# A helical minibinder against a TfoX/Sxy family protein

The binder covers a surface of a Rhodobacterales TfoX/Sxy family protein made up of a partly hydrophobic helix near the C-terminus, the loops flanking it, and a neighbouring patch from earlier in the chain. All structures and outcomes here are computed, and only experiments could confirm them.

Target sequence: MPKSDPDDLQSLRNIGPAMAQSLRKAGIKTASDLRELGADQAYIALLRSGVSPHFIMYYVLHMALQGRAWNDCKGAEKVQLRASFDQICNDHYDPDRSEFERQMDILGLRAK

Starting binder, 91 residues: SSLEQLAESFIDEAKGMIARFRALRKANKEQGPSSKATVALYKKVFGLFQKQFNKLKREARKEGNFKLLRRLIKAFLKLRKEYELFIASAQ

Backbone model:
Amino acid sequence: MPKSDPDDLQSLRNIGPAMAQSLRKAGIKTASDLRELGADQAYIALLRSGVSPHFIMYYVLHMALQGRAWNDCKGAEKVQLRASFDQICNDHYDPDRSEFERQMDILGLRAK
Amino acid sequence: SSLEQLAESFIDEAKGMIARFRALRKANKEQGPSSKATVALYKKVFGLFQKQFNKLKREARKEGNFKLLRRLIKAFLKLRKEYELFIASAQ
């Protein structure tokens, strides 16, 4: 995918093809969409779309929106992000939706 | 909204499943009934659609999004009809 479009999701640091695809499936189509929504709300959308909890994915979103390398997050900041992640997952992860989407993938019916 | 995105995905997946039930029913008529294992699989899959529909319907009602609610109901009722026709054709 060409990276000349500044509004393409992959124009953001740390956002690769797999992450961009997950974001699009959750309804976040562009870098502008992601910036407007913010990392926490974007991660909530991912969870509600059936993505299973992954702490690294969560803090990568935070780093991407700050223009920071994904491995720059350490110490007290990482501890704080972990606490936020745990709370978000407790409030918003939907394992029934996750199983439904898994079955849709197996059957070749997953919405694009 | 998040609910609208989830509902759109559900509707698209339901349309694909409708086509699948239609193809299975046609195959049952032309090539003989589906195996018991195949029928059991699609009964389970329909159950998953029902569960997601119930959740989305409840959320759409809570938000007062009656246009979305009508779209969800229309899609699910069509899916249920095609499911029932498939089940009958496997008998």

The binder's first helix runs from target Gly27 to Leu107 and Leu109, while its second follows the target from Asp94 to Leu107.

## Around target Phe100 and Leu107

The first variant changes binder Glu13 to Tyr, in the first helix, and comes out ahead in the prediction. The glutamate sits near the like charge of target Glu101. Tyrosine hydrogen-bonds to that residue and lies against Phe100, Met104 and Leu109, probably both relieving repulsion and improving packing. This becomes the running best.

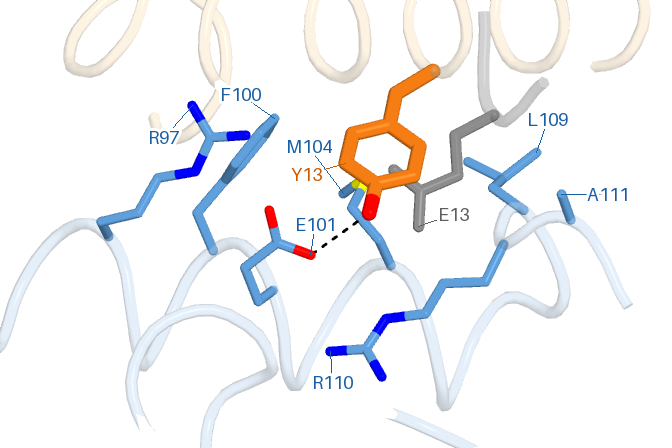
Binder Glu13 to Tyr near target Phe100, Glu101 and Met104, with the old side chain gray, the new orange and target residues blue. In every panel, a dashed line is a polar contact in that particular model; the description keeps to bonds found in a majority of the models.

Combining binder Leu6 to Ala, Phe49 to Leu and Lys51 to Val ranks far lower. The originals touch target Arg97, Phe100 with Met104, and Asp96, respectively. Smaller hydrophobic groups and a lost salt bridge could all contribute, but no reliable pose emerges to inspect.

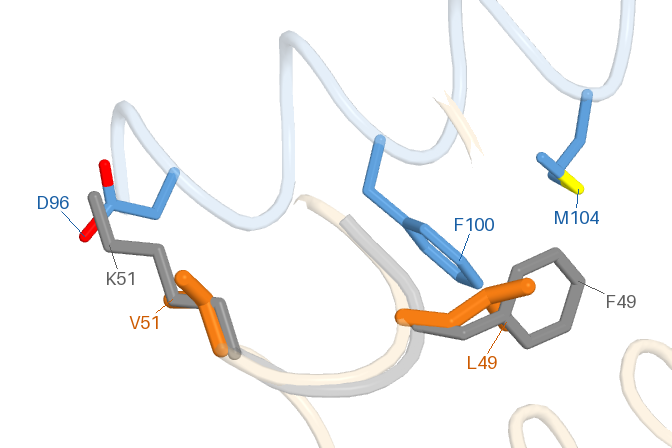
Binder Phe49 to Leu and Lys51 to Val, with target Asp96, Phe100 and Met104.

Binder Tyr13 to Ile comes out behind. Isoleucine still meets target Phe100 and Met104 but loses Leu109 and cannot hydrogen-bond to Glu101, suggesting that hydrophobicity is only part of what tyrosine offers.

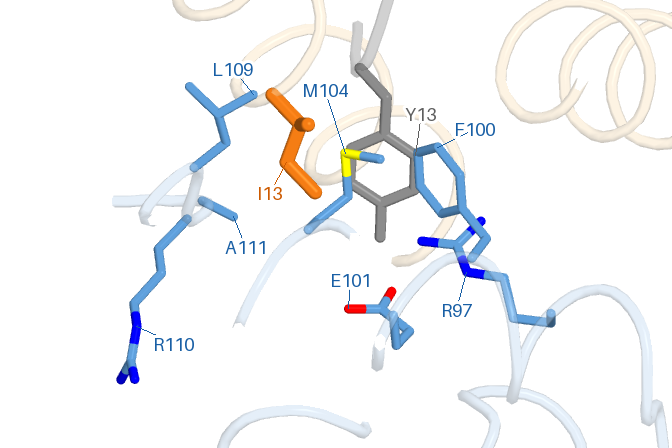
Binder Tyr13 to Ile among target Phe100, Glu101 and Leu109.

Changing binder Arg20 to Gly, further along the first helix, leaves the ranking about level. A hydrogen bond to the target's Leu107 backbone disappears, so either it matters little or new contacts at binder Gln5 and Leu6 compensate. Arginine stays.

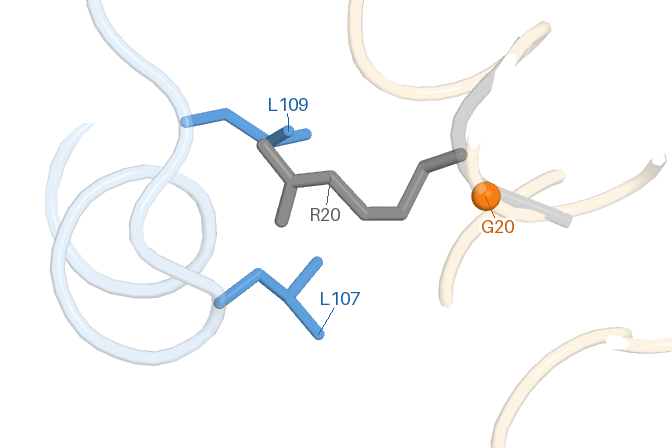
Binder Arg20 to Gly beside target Leu107 and Leu109.

With Tyr13 to Val, Tyr42 to Leu, Leu48 to Thr and Lys51 to Asn, the binder is far less likely to bind, by the model. Side chains that met target Glu101, Gln103 and Asp96 all change, and the binder can no longer be placed with confidence. No single replacement can be blamed.

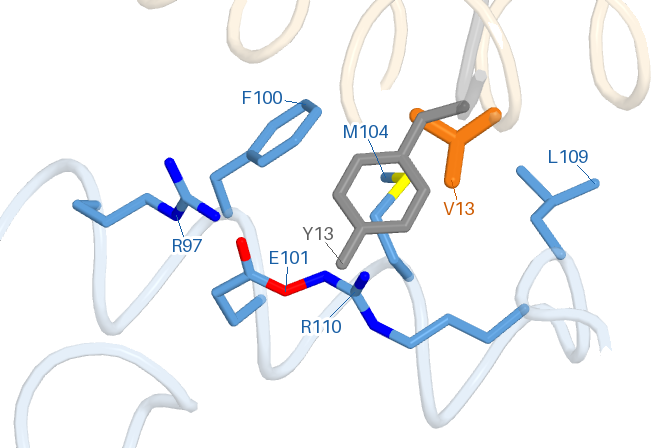
Binder Tyr13 to Val, with target Phe100, Glu101 and Met104.

## The Gly27 loop and the charged stretch around target Arg97

Binder Leu3 to Phe, Ser9 to Asn and Arg20 to Gln together rank higher. Position 9 trades a hydrogen bond with target Arg97 for one to the Lys25 backbone, and touches Ala111. Binder Gln20 keeps the bond to target Leu107 and adds contact with Leu109, while position 3 has no stable partner either way. Binder Gln5 also engages target Ala26, Gly27 and Lys29, so the first helix may be better seated. All three are carried forward.

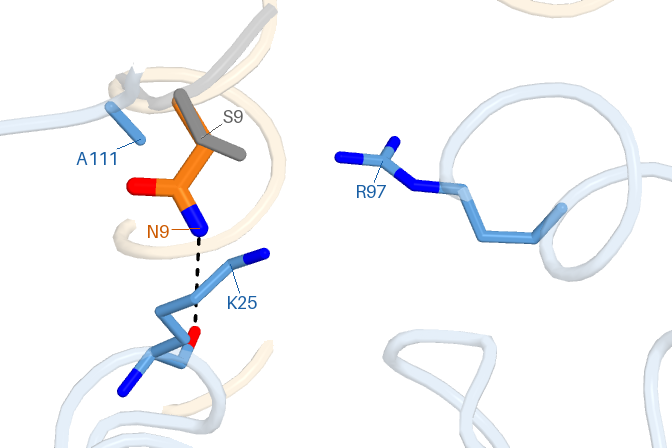
Binder Ser9 to Asn near target Lys25, Arg97 and Ala111, with the old binder overlaid on the new pose.

A variant with binder Ser2 to Ile, Arg22 to Lys, Gln52 to Glu and Leu56 to Phe comes out ahead. Isoleucine rests on target Gly27 and Ala45, where serine only grazed the surface. On the binder's second helix, Glu52 turns a hydrogen bond with target Arg97 into a salt bridge, and Phe56 leans on the same arginine. Binder position 22 makes no lasting contact. The credit cannot be divided, and all four enter the running best.

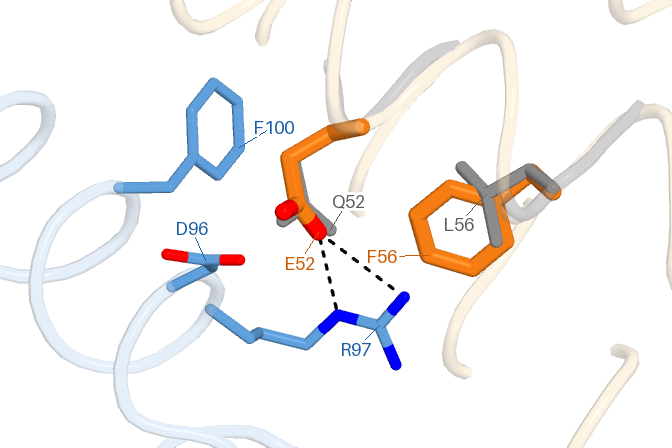
Binder Gln52 to Glu and Leu56 to Phe around target Arg97 and Phe100.

Binder Gln5 to Thr, Phe49 to Trp and Arg58 to Ala rank lower as a set. The shorter threonine loses the hydrogen bond to target Lys29, and tryptophan keeps Phe100 but loses Met104. Either could be responsible, while position 58 has no steady partner before or after.

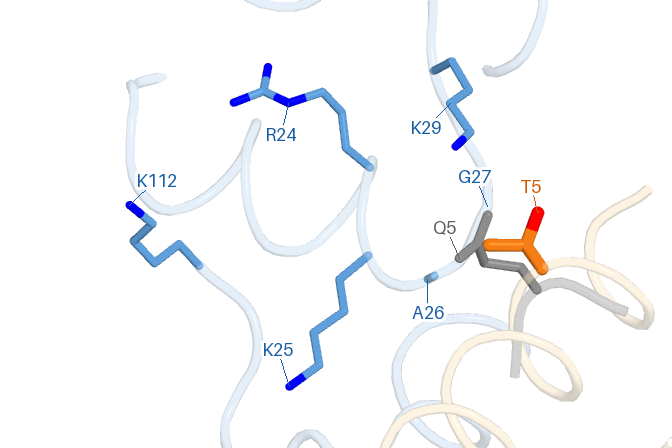
Binder Gln5 to Thr facing target Ala26, Gly27 and Lys29.

The prediction hardly moves for binder Glu52 to Phe. The ring covers target Asp96, Arg97 and Phe100, and this packing may offset the lost salt bridge. The running best keeps glutamate.

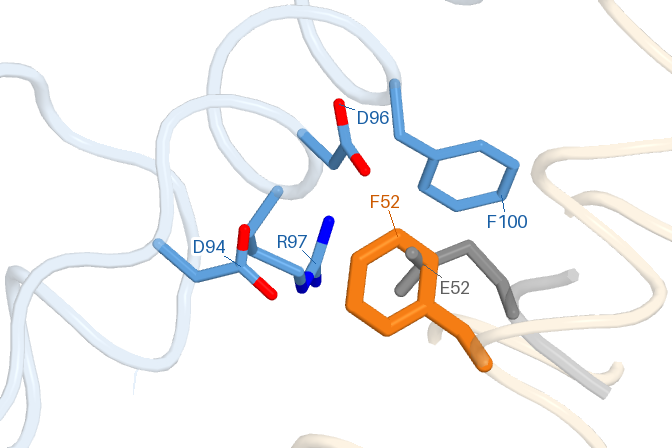
Binder Glu52 to Phe against target Asp96, Arg97 and Phe100.

Binder Lys51 to Arg also ranks about the same and is not kept. Arginine preserves the salt bridge to target Asp96, adds a hydrogen bond to its backbone and pairs with Glu99. The contacts do not explain why this brings no gain.

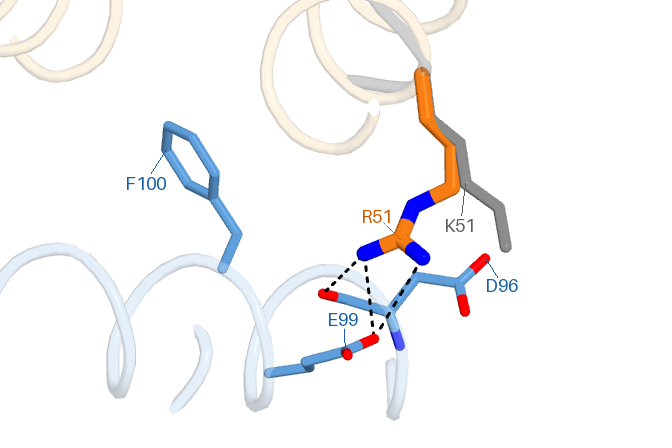
Binder Lys51 to Arg near target Asp96 and Glu99.

## The edge at target Arg48 and Lys29

Binder Glu59 to Pro falls behind in the prediction. The salt bridge to target Arg48 is lost, and proline, lacking a backbone amide hydrogen, may also disturb the second helix.

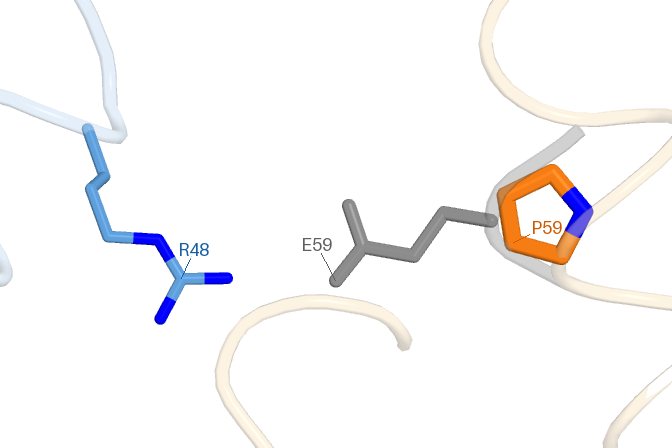
Binder Glu59 to Pro beside target Arg48.

Together, binder Ile2 to Phe, Leu6 to Trp and Asp12 to Ser rank far lower. Position 2 leaves target Gly27 and Ala45, position 6 loses Ser49, and position 12 releases Ala111 and Lys112. Binder Gln5 and Asn9 lose their hydrogen bonds too, perhaps because the large rings displace the first helix.

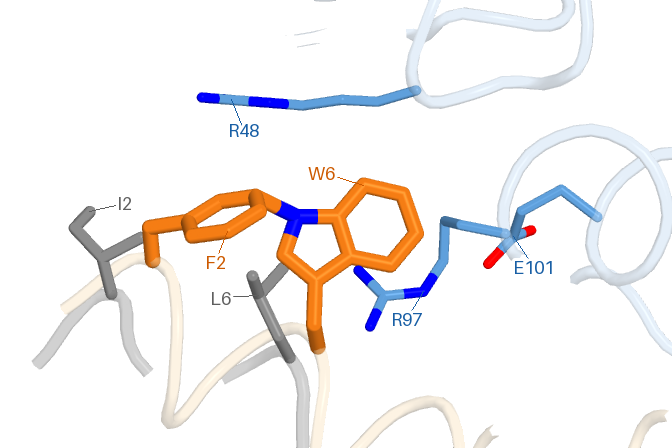
Binder Ile2 to Phe and Leu6 to Trp near target Arg48 and Arg97, with the old binder overlaid on the new pose.

Changing binder Gln5 to Glu makes binding less likely, by the model. The hydrogen bond to target Lys29 becomes a salt bridge, but contact with Ala26 goes. A carboxylate is costlier to strip of water and cannot donate hydrogen bonds, which may suit this loop poorly.

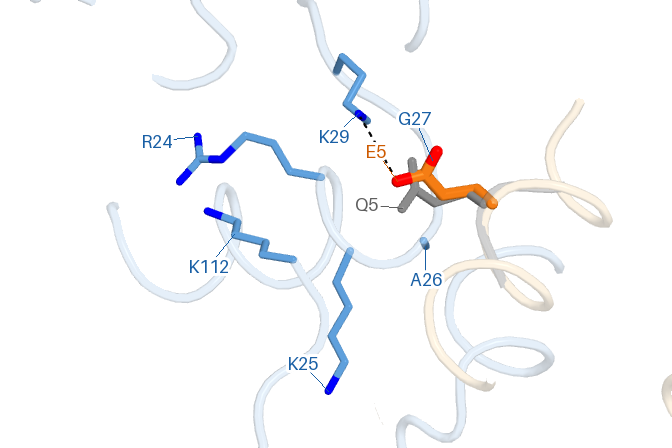
Binder Gln5 to Glu facing target Ala26, Gly27 and Lys29.

The variant carrying binder Ile2 to Leu, Gly16 to Phe and Glu59 to Gln comes out far behind. Leucine shifts from target Gly27 toward Ala26 and Arg48, and glutamine gives up the Arg48 salt bridge. The new ring reaches target Leu109, but binder Asp12 and Gln20, a turn to either side, lose their hydrogen bonds, possibly through crowding.

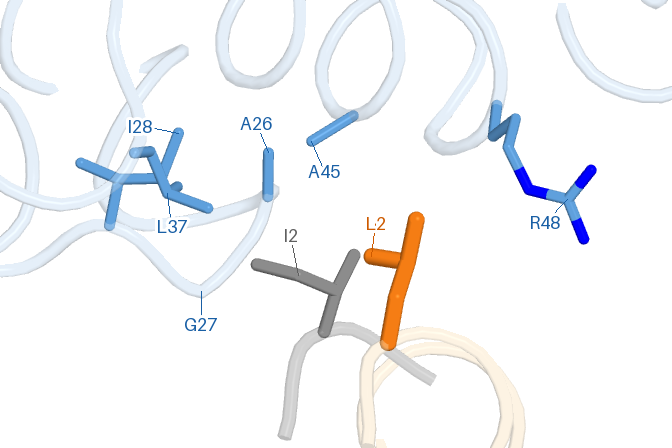
Binder Ile2 to Leu among target Ala26, Gly27, Ala45 and Arg48.

## Along the target helix at Gln103 and Met104

Binder Leu48 to Tyr, in the second helix, ranks about level. Tyrosine keeps contact with target Gln103, reaches Phe100 and hydrogen-bonds to Glu99. The site seems to have room for a ring without rewarding it, and leucine stays.

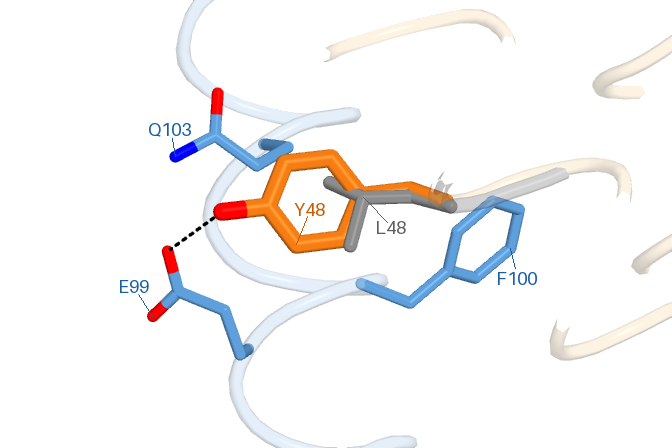
Binder Leu48 to Tyr beside target Glu99, Phe100 and Gln103.

Binder Leu6 to Lys, Asp12 to Ser, Leu48 to Met and Phe49 to Lys make predicted binding far less likely. The pose changes, and all four positions lose their former partners, including target Phe100 and Met104 at binder position 49. Putting charges where hydrophobic side chains were packed is a plausible cause.

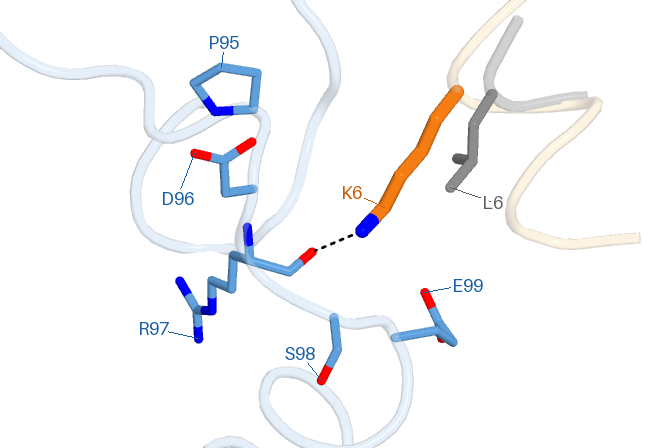
Binder Leu6 to Lys near target Pro95 and Glu99, with the old binder overlaid on the new pose.

On its own, binder Tyr13 to Thr ranks far lower. Threonine hydrogen-bonds to target Arg110 but loses Phe100 and the bonds tyrosine now makes to Lys25 and Glu101. Binder Ile2 and Gln5 also slip off target Gly27, suggesting that the tyrosine helps position the whole helix.

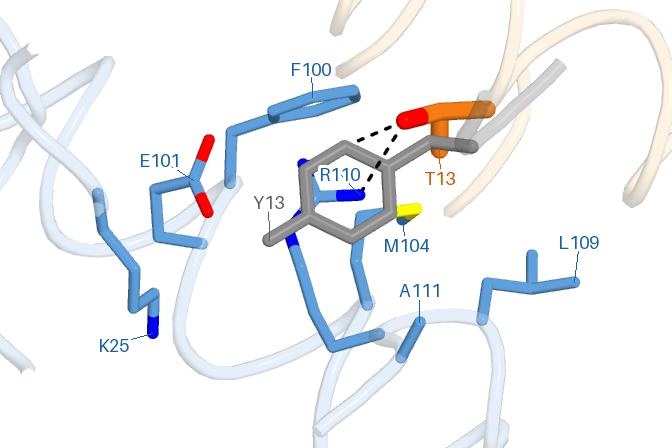
Binder Tyr13 to Thr among target Lys25, Phe100, Glu101 and Arg110.

Combining binder Phe3 to Leu, Val45 to Ala, Leu48 to Lys and Lys55 to Leu comes out far behind. Position 3 had only a glancing contact, but the others give up packing against target Leu107 and Gln103 and salt bridges to Asp94 and Asp96. These losses along the second helix probably add up.

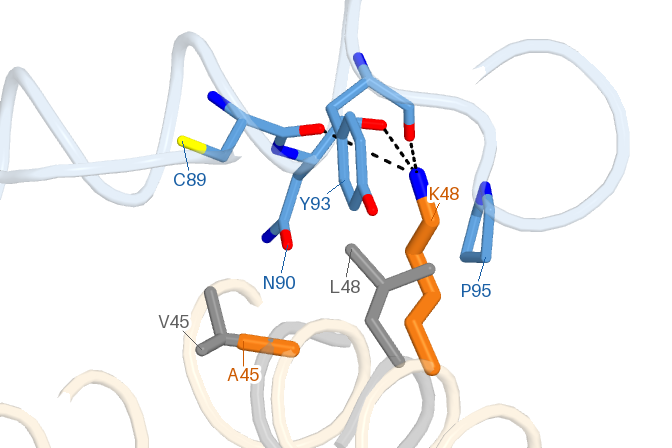
Binder Leu48 to Lys and Val45 to Ala near target Asn90 and Tyr93, with the old binder overlaid on the new pose.

## The whole interface

The overall best design carries Ser2 to Ile, Leu3 to Phe, Ser9 to Asn, Glu13 to Tyr, Arg20 to Gln, Arg22 to Lys, Gln52 to Glu and Leu56 to Phe. It ranks far higher than the start, with a confidently predicted interface.

Final sequence: SIFEQLAENFIDYAKGMIAQFKALRKANKEQGPSSKATVALYKKVFGLFQKEFNKFKREARKEGNFKLLRRLIKAFLKLRKEYELFIASAQ

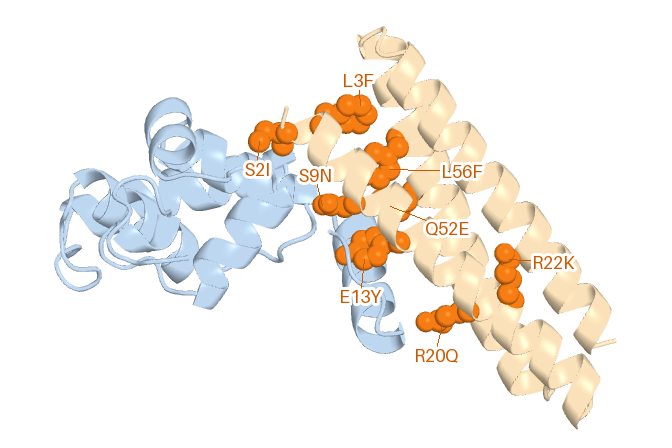
The final complex, with the target pale blue, the binder pale orange and side chains that differ from the start as orange spheres.

The predictions most clearly favor tyrosine at binder position 13, its ring against target Phe100, Met104 and Leu109 and its hydroxyl available to Glu101. They also prefer neutral Gln5 to glutamate at the target's Gly27 loop. Grouped replacements give less direct support to the binder's aliphatic Ile2 and Leu6, hydrogen-bonding Asn9 and Asp12, and hydrophobic Val45, Phe49 and Phe56.

In the favored design, binder Lys51 and Lys55 face target aspartates, while binder Glu52 and Glu59 face arginines. Binder positions 20, 48, 51 and 52 show some latitude, though extra contacts there need not help. The predictions argue against an acidic or β-branched residue at 13 and proline at 59 and, more tentatively, against bulky rings at 2, 6 and 16 or lysine at the hydrophobic positions 6, 48 and 49.